Biochemist: One arginine on the target lies within reach of both antibody chains. The target is a DUF370 domain-containing protein from Clostridia, and the binder is an antibody Fv.

Target: MYLHLGAETVVRTDSIVAVCDLDNASSSHITREALRAAEKAGKVVNVADDLPKSFVVCREDGKTRIYLSQLNTATLLKRAENISFD

Starting design: VH: QVQLQESGPGLVKPSQTLSLTCSFSGFSNPLNALYAGWIRQPSGKGLEWLAHILSERYKAYNPSLKSRLTISKDTSKNQVSLKITSVTAADTAVYFCAHLDIFLFYLDYWGQGTLVTVSS VL: DIQMTQSTSSLSASVGDRVTITCRASQSIGKNVNWYQQKPGKAVKLLIYYASTLQSGVPSRFSGSGSGTDYTLTISSLQQEDFATYFCQQGYIDPLTFGQGTKLEIK

Computed backbone of the complex, before any changes:
């Protein structure tokens, strides 16, 4: 089963750890520091050129990959309802 | 403020199932956004990662113990649990639970540990 | 699986000394190494994550470095409270693995 993140990007649903909004006012400081560190580590994939609205944390074959998506979490969750993940 | 507390039986007989529970408190996020792992340490020895749970769909287990381990999360109780079946004396250890970062997979908050002894 | 090796199991040093603890991965781990301190009777404490980033509340005398397969934890001026066992751990790929630990003893 795959979840479409926008553009040409799909991920396996059994690899998805979290789907989160990008929100400067409500995001925890710890989350932003960890995301910045992951960007420096080369673990972040931009799904498209536009400003992202969400990020999707995946553990693919035991390795972390983080996708920045232009779709909001409500859209991603609605797509995921047809896939049955937690 | 963040606290993790392990709870376990203390003493377990060989061949029985060891059941451990980790209770979370002081986190600002609900437990469905909290990630946890279990680590053990036999007396005088190093740390051994046992398992972690990210969601009910994503669990990872130590390959050498995989067939005996079951990890689960109960969000209604703010608890993460670990079961180890068919225990032997080799399973005697201090068992720790810890909060897991999902970006870089470090363990930033640990419980104090609970000793489990496997003895006849 | 990635094996993490701390070749020194025990190290003796004096207060004020500069101490270096090493950790080697069996393959490149992209700086995804974390360091922990364990003292008897206390919870294990994260010191450093992602090779060199200091955890909040950890004294600045602790630092980490390395890349590829070779990583180090340095205590620039050893204090009495730094008596502990130190573990490295890789977060690069499941299964997560720890080094065997290096026990730091004061002379």
């Amino acid at each position: 089963m795959y979840l479409h993140l926008g553009a040409e990007t799909v991920v396996r649903t059994d690899s998805i750890v979290a789907v989160c909004d990008l929100d400067n006012a409500s995001s925890s400081h710890i989350t932003r520091e960890a995301l910045r560190a992951a960007e420096k580590a080369g673990k972040v994939v931009n799904v498209a050129d536009d400003l992202p609205k969400s990020f999707v944390v995946c553990r693919e074959d035991g390795k972390t990959r983080i996708y920045l998506s232009q779709l909001n979490t409500a859209t991603l969750l609605k797509r995921a309802e047809n896939i049955s993940f937690d | 403020q963040v606290q993790l507390q392990e709870s376990g039986p203390g003493l377990v007989k060989p061949s029985q199932t060891l059941s451990l529970t980790c209770s979370f408190s002081g986190f600002s996020n609900p437990l469905n956004a909290l990630y946890a792992g279990w680590i053990r340490q036999p007396s005088g020895k190093g740390l051994e990662w046992l398992a972690h749970i990210l969601s009910e769909r994503y669990k990872a287990y130590n390959p050498s113990l995989k067939s005996r381990l079951t990890i689960s999360k109960d969000t209604s109780k703010n608890q993460v649990s670990l079961k180890i079946t068919s225990v032997t004396a080799a399973d005697t250890a201090v068992y720790f639970c810890a909060h897991l970062d999902i970006f870089l997979f470090y363990l930033d908050y640990w419980g104090q540990g609970t000793l489990v002894t496997v003895s006849s | 699986d990635i094996q993490m090796t701390q070749s020194t199991s025990s190290l003796s040093a004096s207060v004020g000394d500069r101490v270096t603890i090493t950790c080697r991965a069996s393959q490149s781990i992209g700086k995804n190494v974390n360091w922990y301190q364990q003292k008897p009777g206390k919870a294990v404490k994260l010191l450093i994550y992602y090779a060199s980033t200091l955890q909040s509340g950890v004294p600045s005398r602790f630092s980490g470095s390395g890349s590829g397969t070779d990583y180090t934890l340095t205590i620039s001026s050893l204090q009495q409270e730094d008596f502990a066992t130190y573990f490295c751990q890789q977060g690069y790929i499941d299964p997560l693995t720890f080094g065997q630990g290096t026990k730091l003893e004061i002379k």

Structural biologist: The structures are computed, and each replacement's effect is inferred from them rather than measured. Numbering runs sequentially along each chain, making that arginine target Arg59, on a strand. Each round is compared with the parent, the best design so far.

Biochemist: Does tryptophan in place of heavy-chain Leu54 make the binder stickier?

Structural biologist: No, it is predicted to be far less sticky. This CDR-H2 leucine rests against target Val17, and with tryptophan no reliable binding arrangement emerges. The double ring may be too bulky.

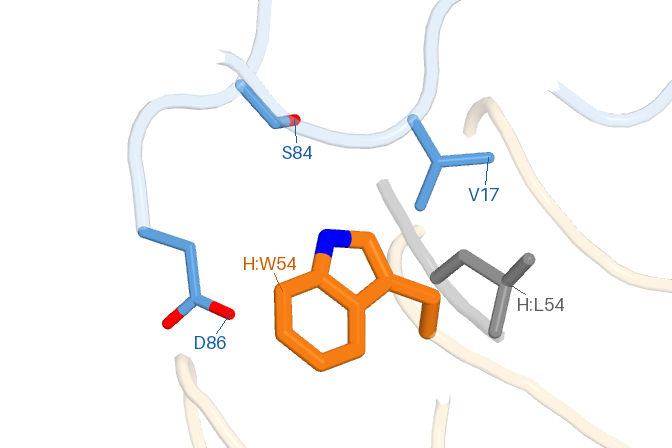
Heavy-chain Leu54 (gray) replaced by tryptophan (orange), with target Val17, Ser84 and Asp86 (blue). Throughout, dashed lines are the polar contacts of just the one model drawn; the discussion ignores those that don't recur across predictions.

Biochemist: Is the binder stronger or weaker with asparagine in place of light-chain Asp94?

Structural biologist: Much weaker, by prediction. This CDR-L3 aspartate forms a salt bridge with target Arg59 and a backbone hydrogen bond with target Gly62. The neutral variant cannot be placed with confidence, suggesting that the charge matters.

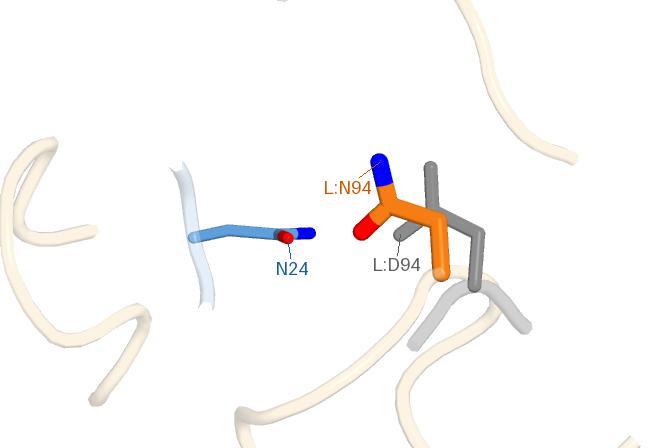
Asparagine replacing light-chain Asp94, with the parent overlaid on the new pose and target Asn24 shown.

Biochemist: Does asparagine in place of heavy-chain Tyr58 reduce affinity?

Structural biologist: No, predicted affinity rises sharply, and this becomes the parent. Either residue touches target Arg59 from CDR-H2, but now heavy-chain Leu54 also reaches that arginine, and the backbone of heavy-chain Ile102 hydrogen-bonds to target Thr64. A smaller side chain may let the loops settle closer.

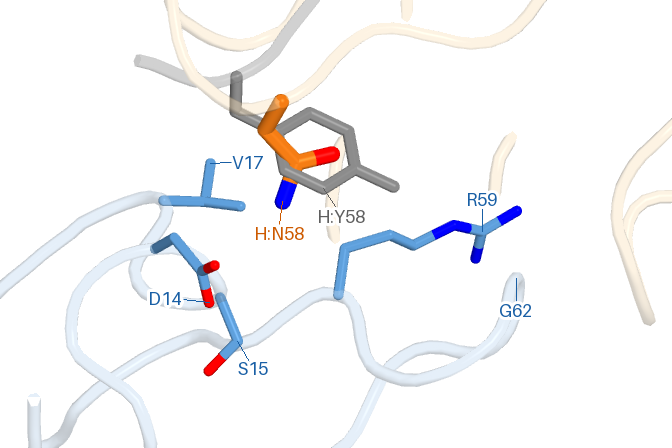
Asparagine replacing heavy-chain Tyr58, with target Asp14, Ser15, Val17, Arg59 and Gly62.

Biochemist: Does lysine in place of heavy-chain Tyr35 make it stickier?

Structural biologist: No, it is modelled as about equally sticky, so the parent stays. Lysine keeps this CDR-H1 position's contact with target Val17, perhaps through its hydrocarbon stem. The hydrogen bond to target Thr64 disappears at little apparent cost.

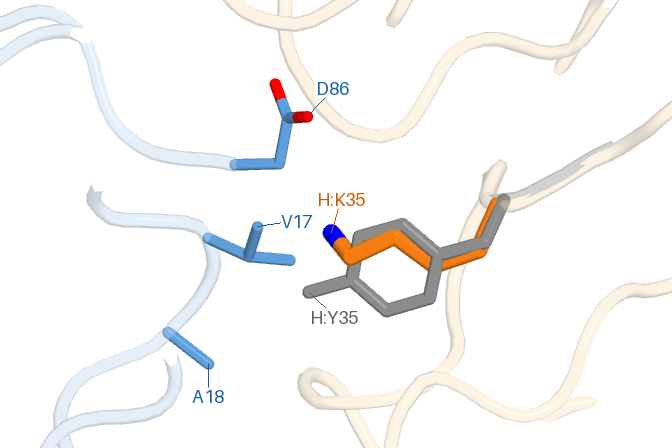
Lysine replacing heavy-chain Tyr35, with target Val17, Ala18 and Asp86.

Biochemist: Stronger or weaker with tryptophan in place of heavy-chain Phe105?

Structural biologist: Far weaker, as computed. This CDR-H3 position still lies against target Arg59. Tryptophan gains a hydrogen bond to target Thr64 while heavy-chain Ile102 loses its own, and heavy-chain Leu104 reaches target Ala37. Despite the new contacts, the larger ring may displace the loop.

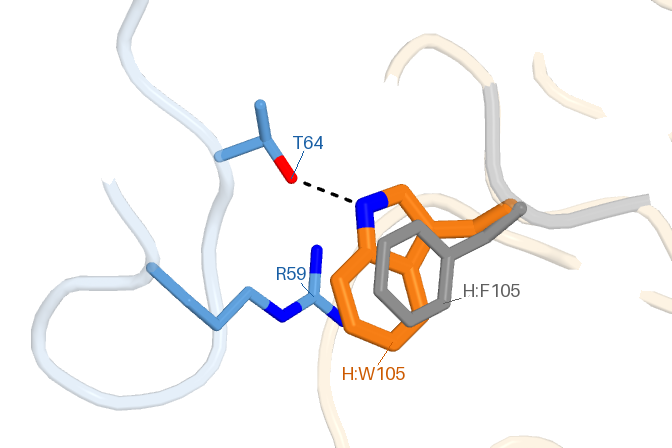
Tryptophan replacing heavy-chain Phe105, with target Arg59 and Thr64.

Biochemist: Does methionine in place of heavy-chain Leu54 lower affinity?

Structural biologist: Yes, predicted affinity drops steeply. Methionine still meets target Val17 and Arg59, though the bond to target Thr64 goes. Since tryptophan also fares poorly here, leucine's compact, branched shape may fit best.

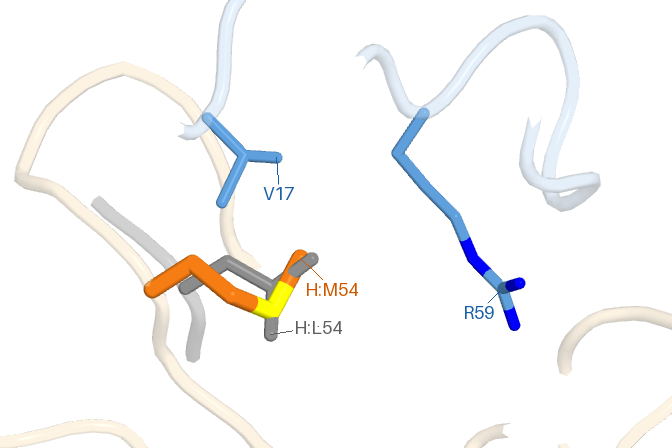
Methionine replacing heavy-chain Leu54, with target Val17 and Arg59.

Biochemist: Is it stickier with glutamine in place of heavy-chain Asn58?

Structural biologist: No, it is expected to stick about equally, and asparagine stays. Glutamine keeps the contact with target Arg59, touches target Ser15, and hydrogen-bonds to the backbone of target Asp14 and Arg59. Either amide seems to suit this polar spot.

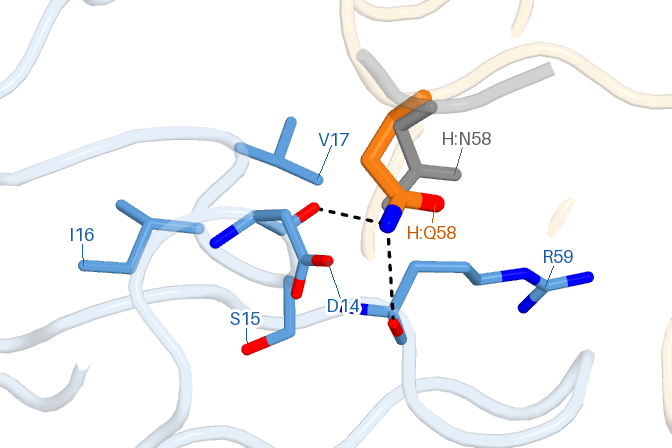
Glutamine replacing heavy-chain Asn58, with target Asp14, Ser15, Ile16, Val17 and Arg59.

Biochemist: On the current parent, does asparagine in place of light-chain Asp94 give a stronger binder or a weaker one?

Structural biologist: Again, a far weaker one is predicted. Without the salt bridge to target Arg59, the binder's placement is uncertain. The improved heavy chain apparently cannot compensate.

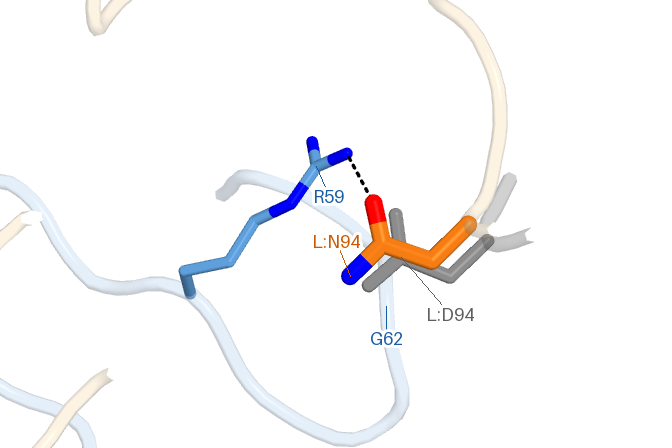
Asparagine replacing light-chain Asp94, with target Arg59 and Gly62.

Biochemist: Does asparagine in place of light-chain Ile93 reduce affinity?

Structural biologist: Yes, computed affinity falls greatly. This CDR-L3 isoleucine covers target Gly62 and Lys63, while asparagine keeps only the lysine. The heavy chain loses contacts with target Thr31, Lys43 and Thr64, although light-chain Tyr50 gains target Ala37. Losing nonpolar surface may shift the whole binder.

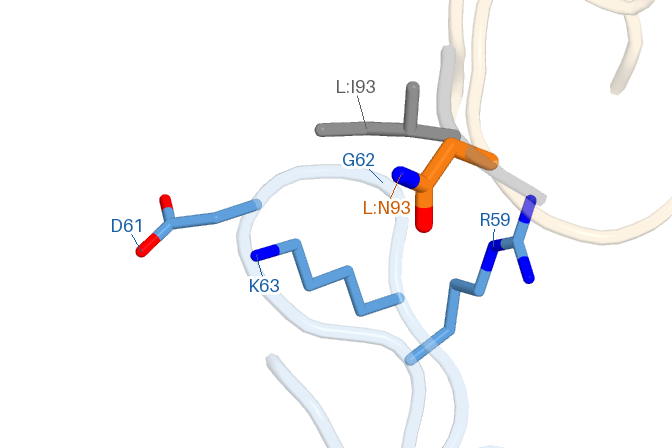
Asparagine replacing light-chain Ile93, with target Arg59, Asp61, Gly62 and Lys63.

Biochemist: Does methionine in place of heavy-chain Phe105 add stickiness?

Structural biologist: No, predicted stickiness is about level, so phenylalanine stays. Methionine also lies along target Arg59, perhaps flexing into the ring's space. Heavy-chain Asn58 and Leu104 pick up target Val17 and Ala37, respectively, without evident benefit.

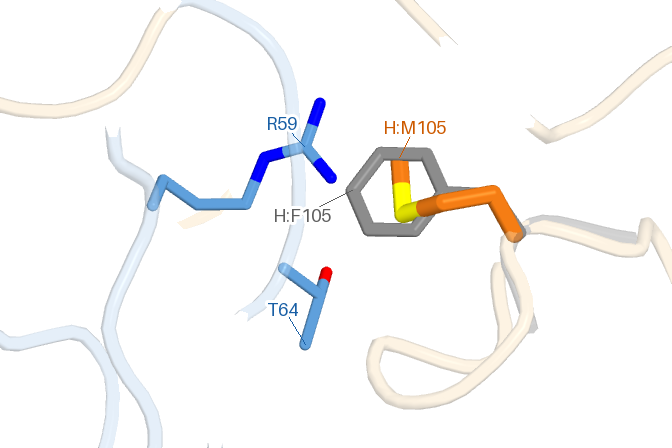
Methionine replacing heavy-chain Phe105, with target Arg59 and Thr64.

Biochemist: Is binding stronger or weaker with phenylalanine in place of heavy-chain Leu31?

Structural biologist: Neither; modelled binding is equivalent, and the parent stands. This CDR-H1 leucine touches target Thr31, whereas phenylalanine finds no consistent partner, so that contact looks dispensable.

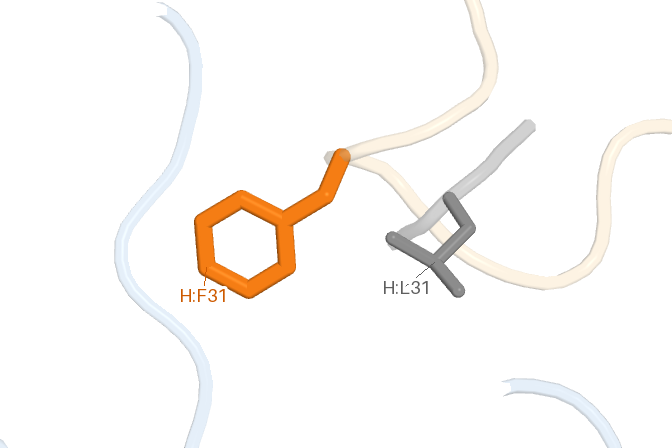
Phenylalanine replacing heavy-chain Leu31, with the parent overlaid on the new pose and no target residue near enough to draw.

Biochemist: Does arginine in place of heavy-chain Phe105 lower affinity?

Structural biologist: Yes, a large loss is predicted. The ring's contact with target Arg59 gives way to an uncertain binding arrangement. Repulsion between the two arginines is a plausible cause.

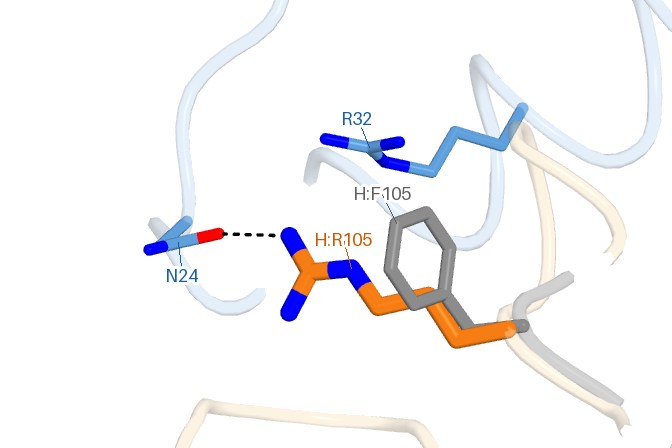
Arginine replacing heavy-chain Phe105, with the parent overlaid on the new pose and target Asn24 and Arg32 shown.

Biochemist: Does leucine in place of light-chain Ile93 make it stickier?

Structural biologist: No, less sticky in the prediction. Both isomers touch target Gly62 and Lys63. The bond to target Thr64 goes, but an earlier round tolerates that loss, so I suspect the position of the side chain's branch matters.

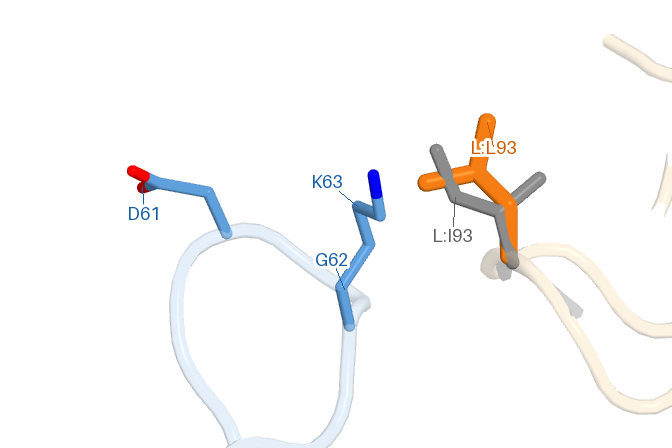
Leucine replacing light-chain Ile93, with target Asp61, Gly62 and Lys63.

Biochemist: Stronger or weaker with isoleucine in place of heavy-chain Leu31?

Structural biologist: Neither, as computed, and leucine stays. The contact with target Thr31 lapses again, supporting the idea that this position contributes little.

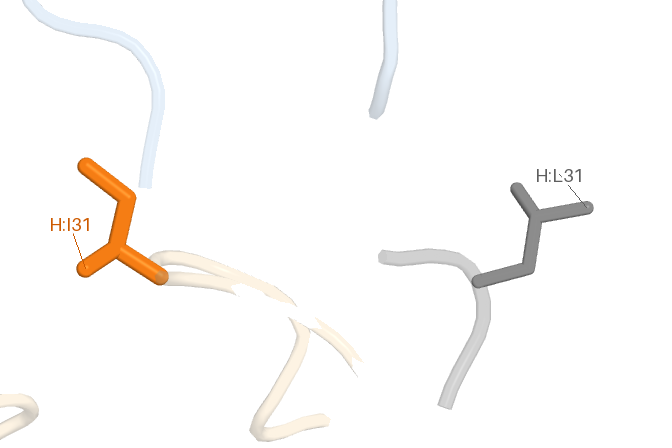
Isoleucine replacing heavy-chain Leu31, with the parent overlaid on the new pose and no target residue near enough to draw.

Biochemist: Does leucine in place of heavy-chain Phe105 reduce affinity?

Structural biologist: Yes, expected affinity is much lower. Leucine still meets target Arg59, but heavy-chain Ile102 leaves target Val17 as heavy-chain Asn58 reaches it, and heavy-chain Leu31 leaves target Thr31. Forked leucine may fit along the arginine less well than flat phenylalanine or flexible methionine.

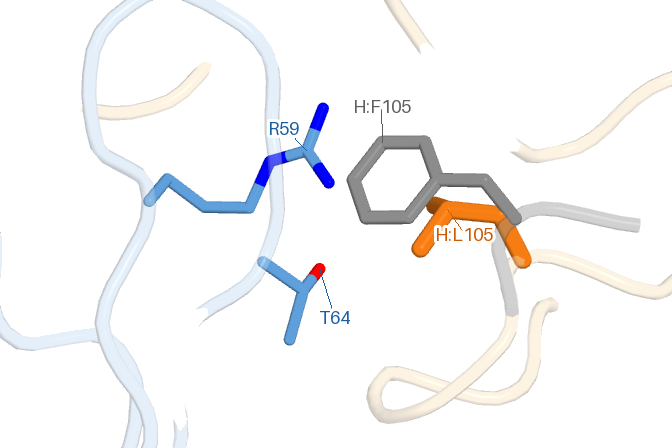
Leucine replacing heavy-chain Phe105, with target Arg59 and Thr64.

Biochemist: Is it stickier with threonine in place of heavy-chain Ser55?

Structural biologist: Yes, it is predicted to be stickier, and becomes the parent. This CDR-H2 serine only grazes target Ile16, while threonine brushes target Val17 too. The added methyl may suit that nonpolar patch, though the contacts are faint.

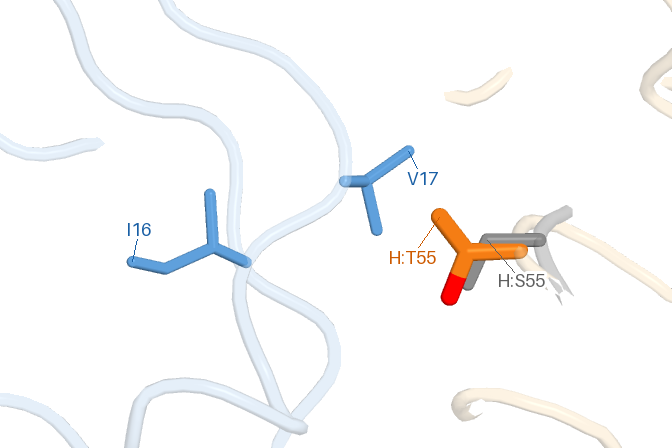
Threonine replacing heavy-chain Ser55, with target Ile16 and Val17.

Biochemist: Does proline in place of heavy-chain Glu56 lower affinity?

Structural biologist: No, modelled affinity seems steady, and the parent is kept. This CDR-H2 glutamate has no regular target partner. Proline skims target Asp86 and heavy-chain Phe103 gains target Leu35, to no clear advantage.

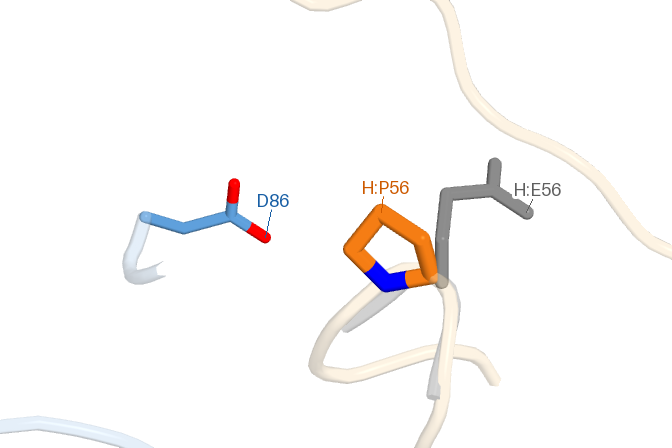
Proline replacing heavy-chain Glu56, with target Asp86.

Biochemist: Is the binder stronger or weaker with alanine in place of light-chain Gly91?

Structural biologist: Stronger, by prediction, so alanine is carried forward. Neither residue consistently touches the target, so contacts don't explain the gain. Alanine allows less backbone freedom and might steady CDR-L3.

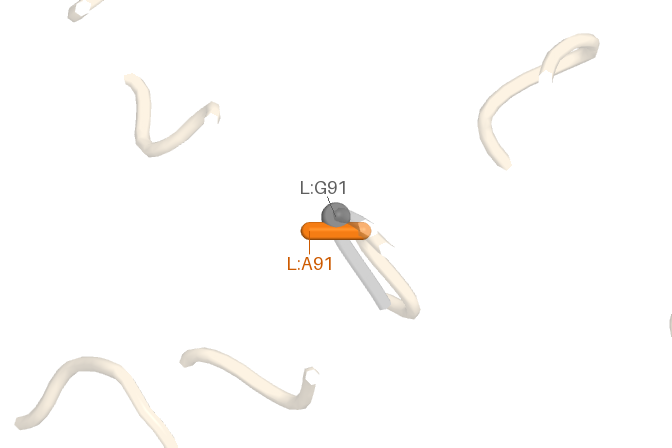
Alanine replacing light-chain Gly91, with no target residue near enough to draw.

Biochemist: Which design ranks highest overall?

Structural biologist: The one combining heavy-chain Thr55 and Asn58 with light-chain Ala91. It has a confidently modelled interface and is predicted to bind far better than the start.

Its sequence is: VH: QVQLQESGPGLVKPSQTLSLTCSFSGFSNPLNALYAGWIRQPSGKGLEWLAHILTERNKAYNPSLKSRLTISKDTSKNQVSLKITSVTAADTAVYFCAHLDIFLFYLDYWGQGTLVTVSS VL: DIQMTQSTSSLSASVGDRVTITCRASQSIGKNVNWYQQKPGKAVKLLIYYASTLQSGVPSRFSGSGSGTDYTLTISSLQQEDFATYFCQQAYIDPLTFGQGTKLEIK

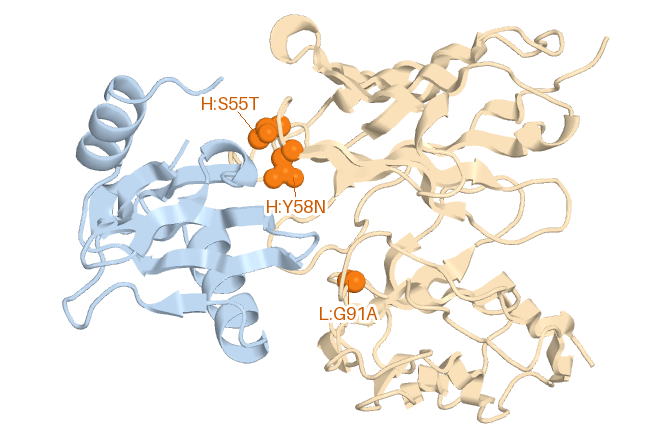
The final complex, with the target pale blue, the binder pale orange and side chains that differ from the start as orange spheres.

Biochemist: So what does this target want from a binder?

Structural biologist: The predictions favor a close fit around target Arg59: a negative charge at light-chain 94, phenylalanine or methionine at heavy-chain 105, an amide at heavy-chain 58, and leucine at heavy-chain 54, which also covers target Val17. They favor light-chain Ile93 against target Gly62 and Lys63, and an extra methyl each from heavy-chain Thr55 and light-chain Ala91.

Heavy-chain Ile102 and Phe103 supply the modelled hydrophobic core, with the ring among target Ala34, Leu35, Ala38, Phe55, Val57 and Ile66, though no round tests either. Heavy-chain 31, 35 and 56 tolerate the replacements tried.

The predictions argue against neutralizing light-chain Asp94, keeping tyrosine at heavy-chain 58, putting tryptophan at heavy-chain 54 or 105, or setting an arginine against the target's own. Even conservative nonpolar swaps can cost predicted affinity at heavy-chain 54 and 105 and light-chain 93, where shape appears to matter as well as hydrophobicity.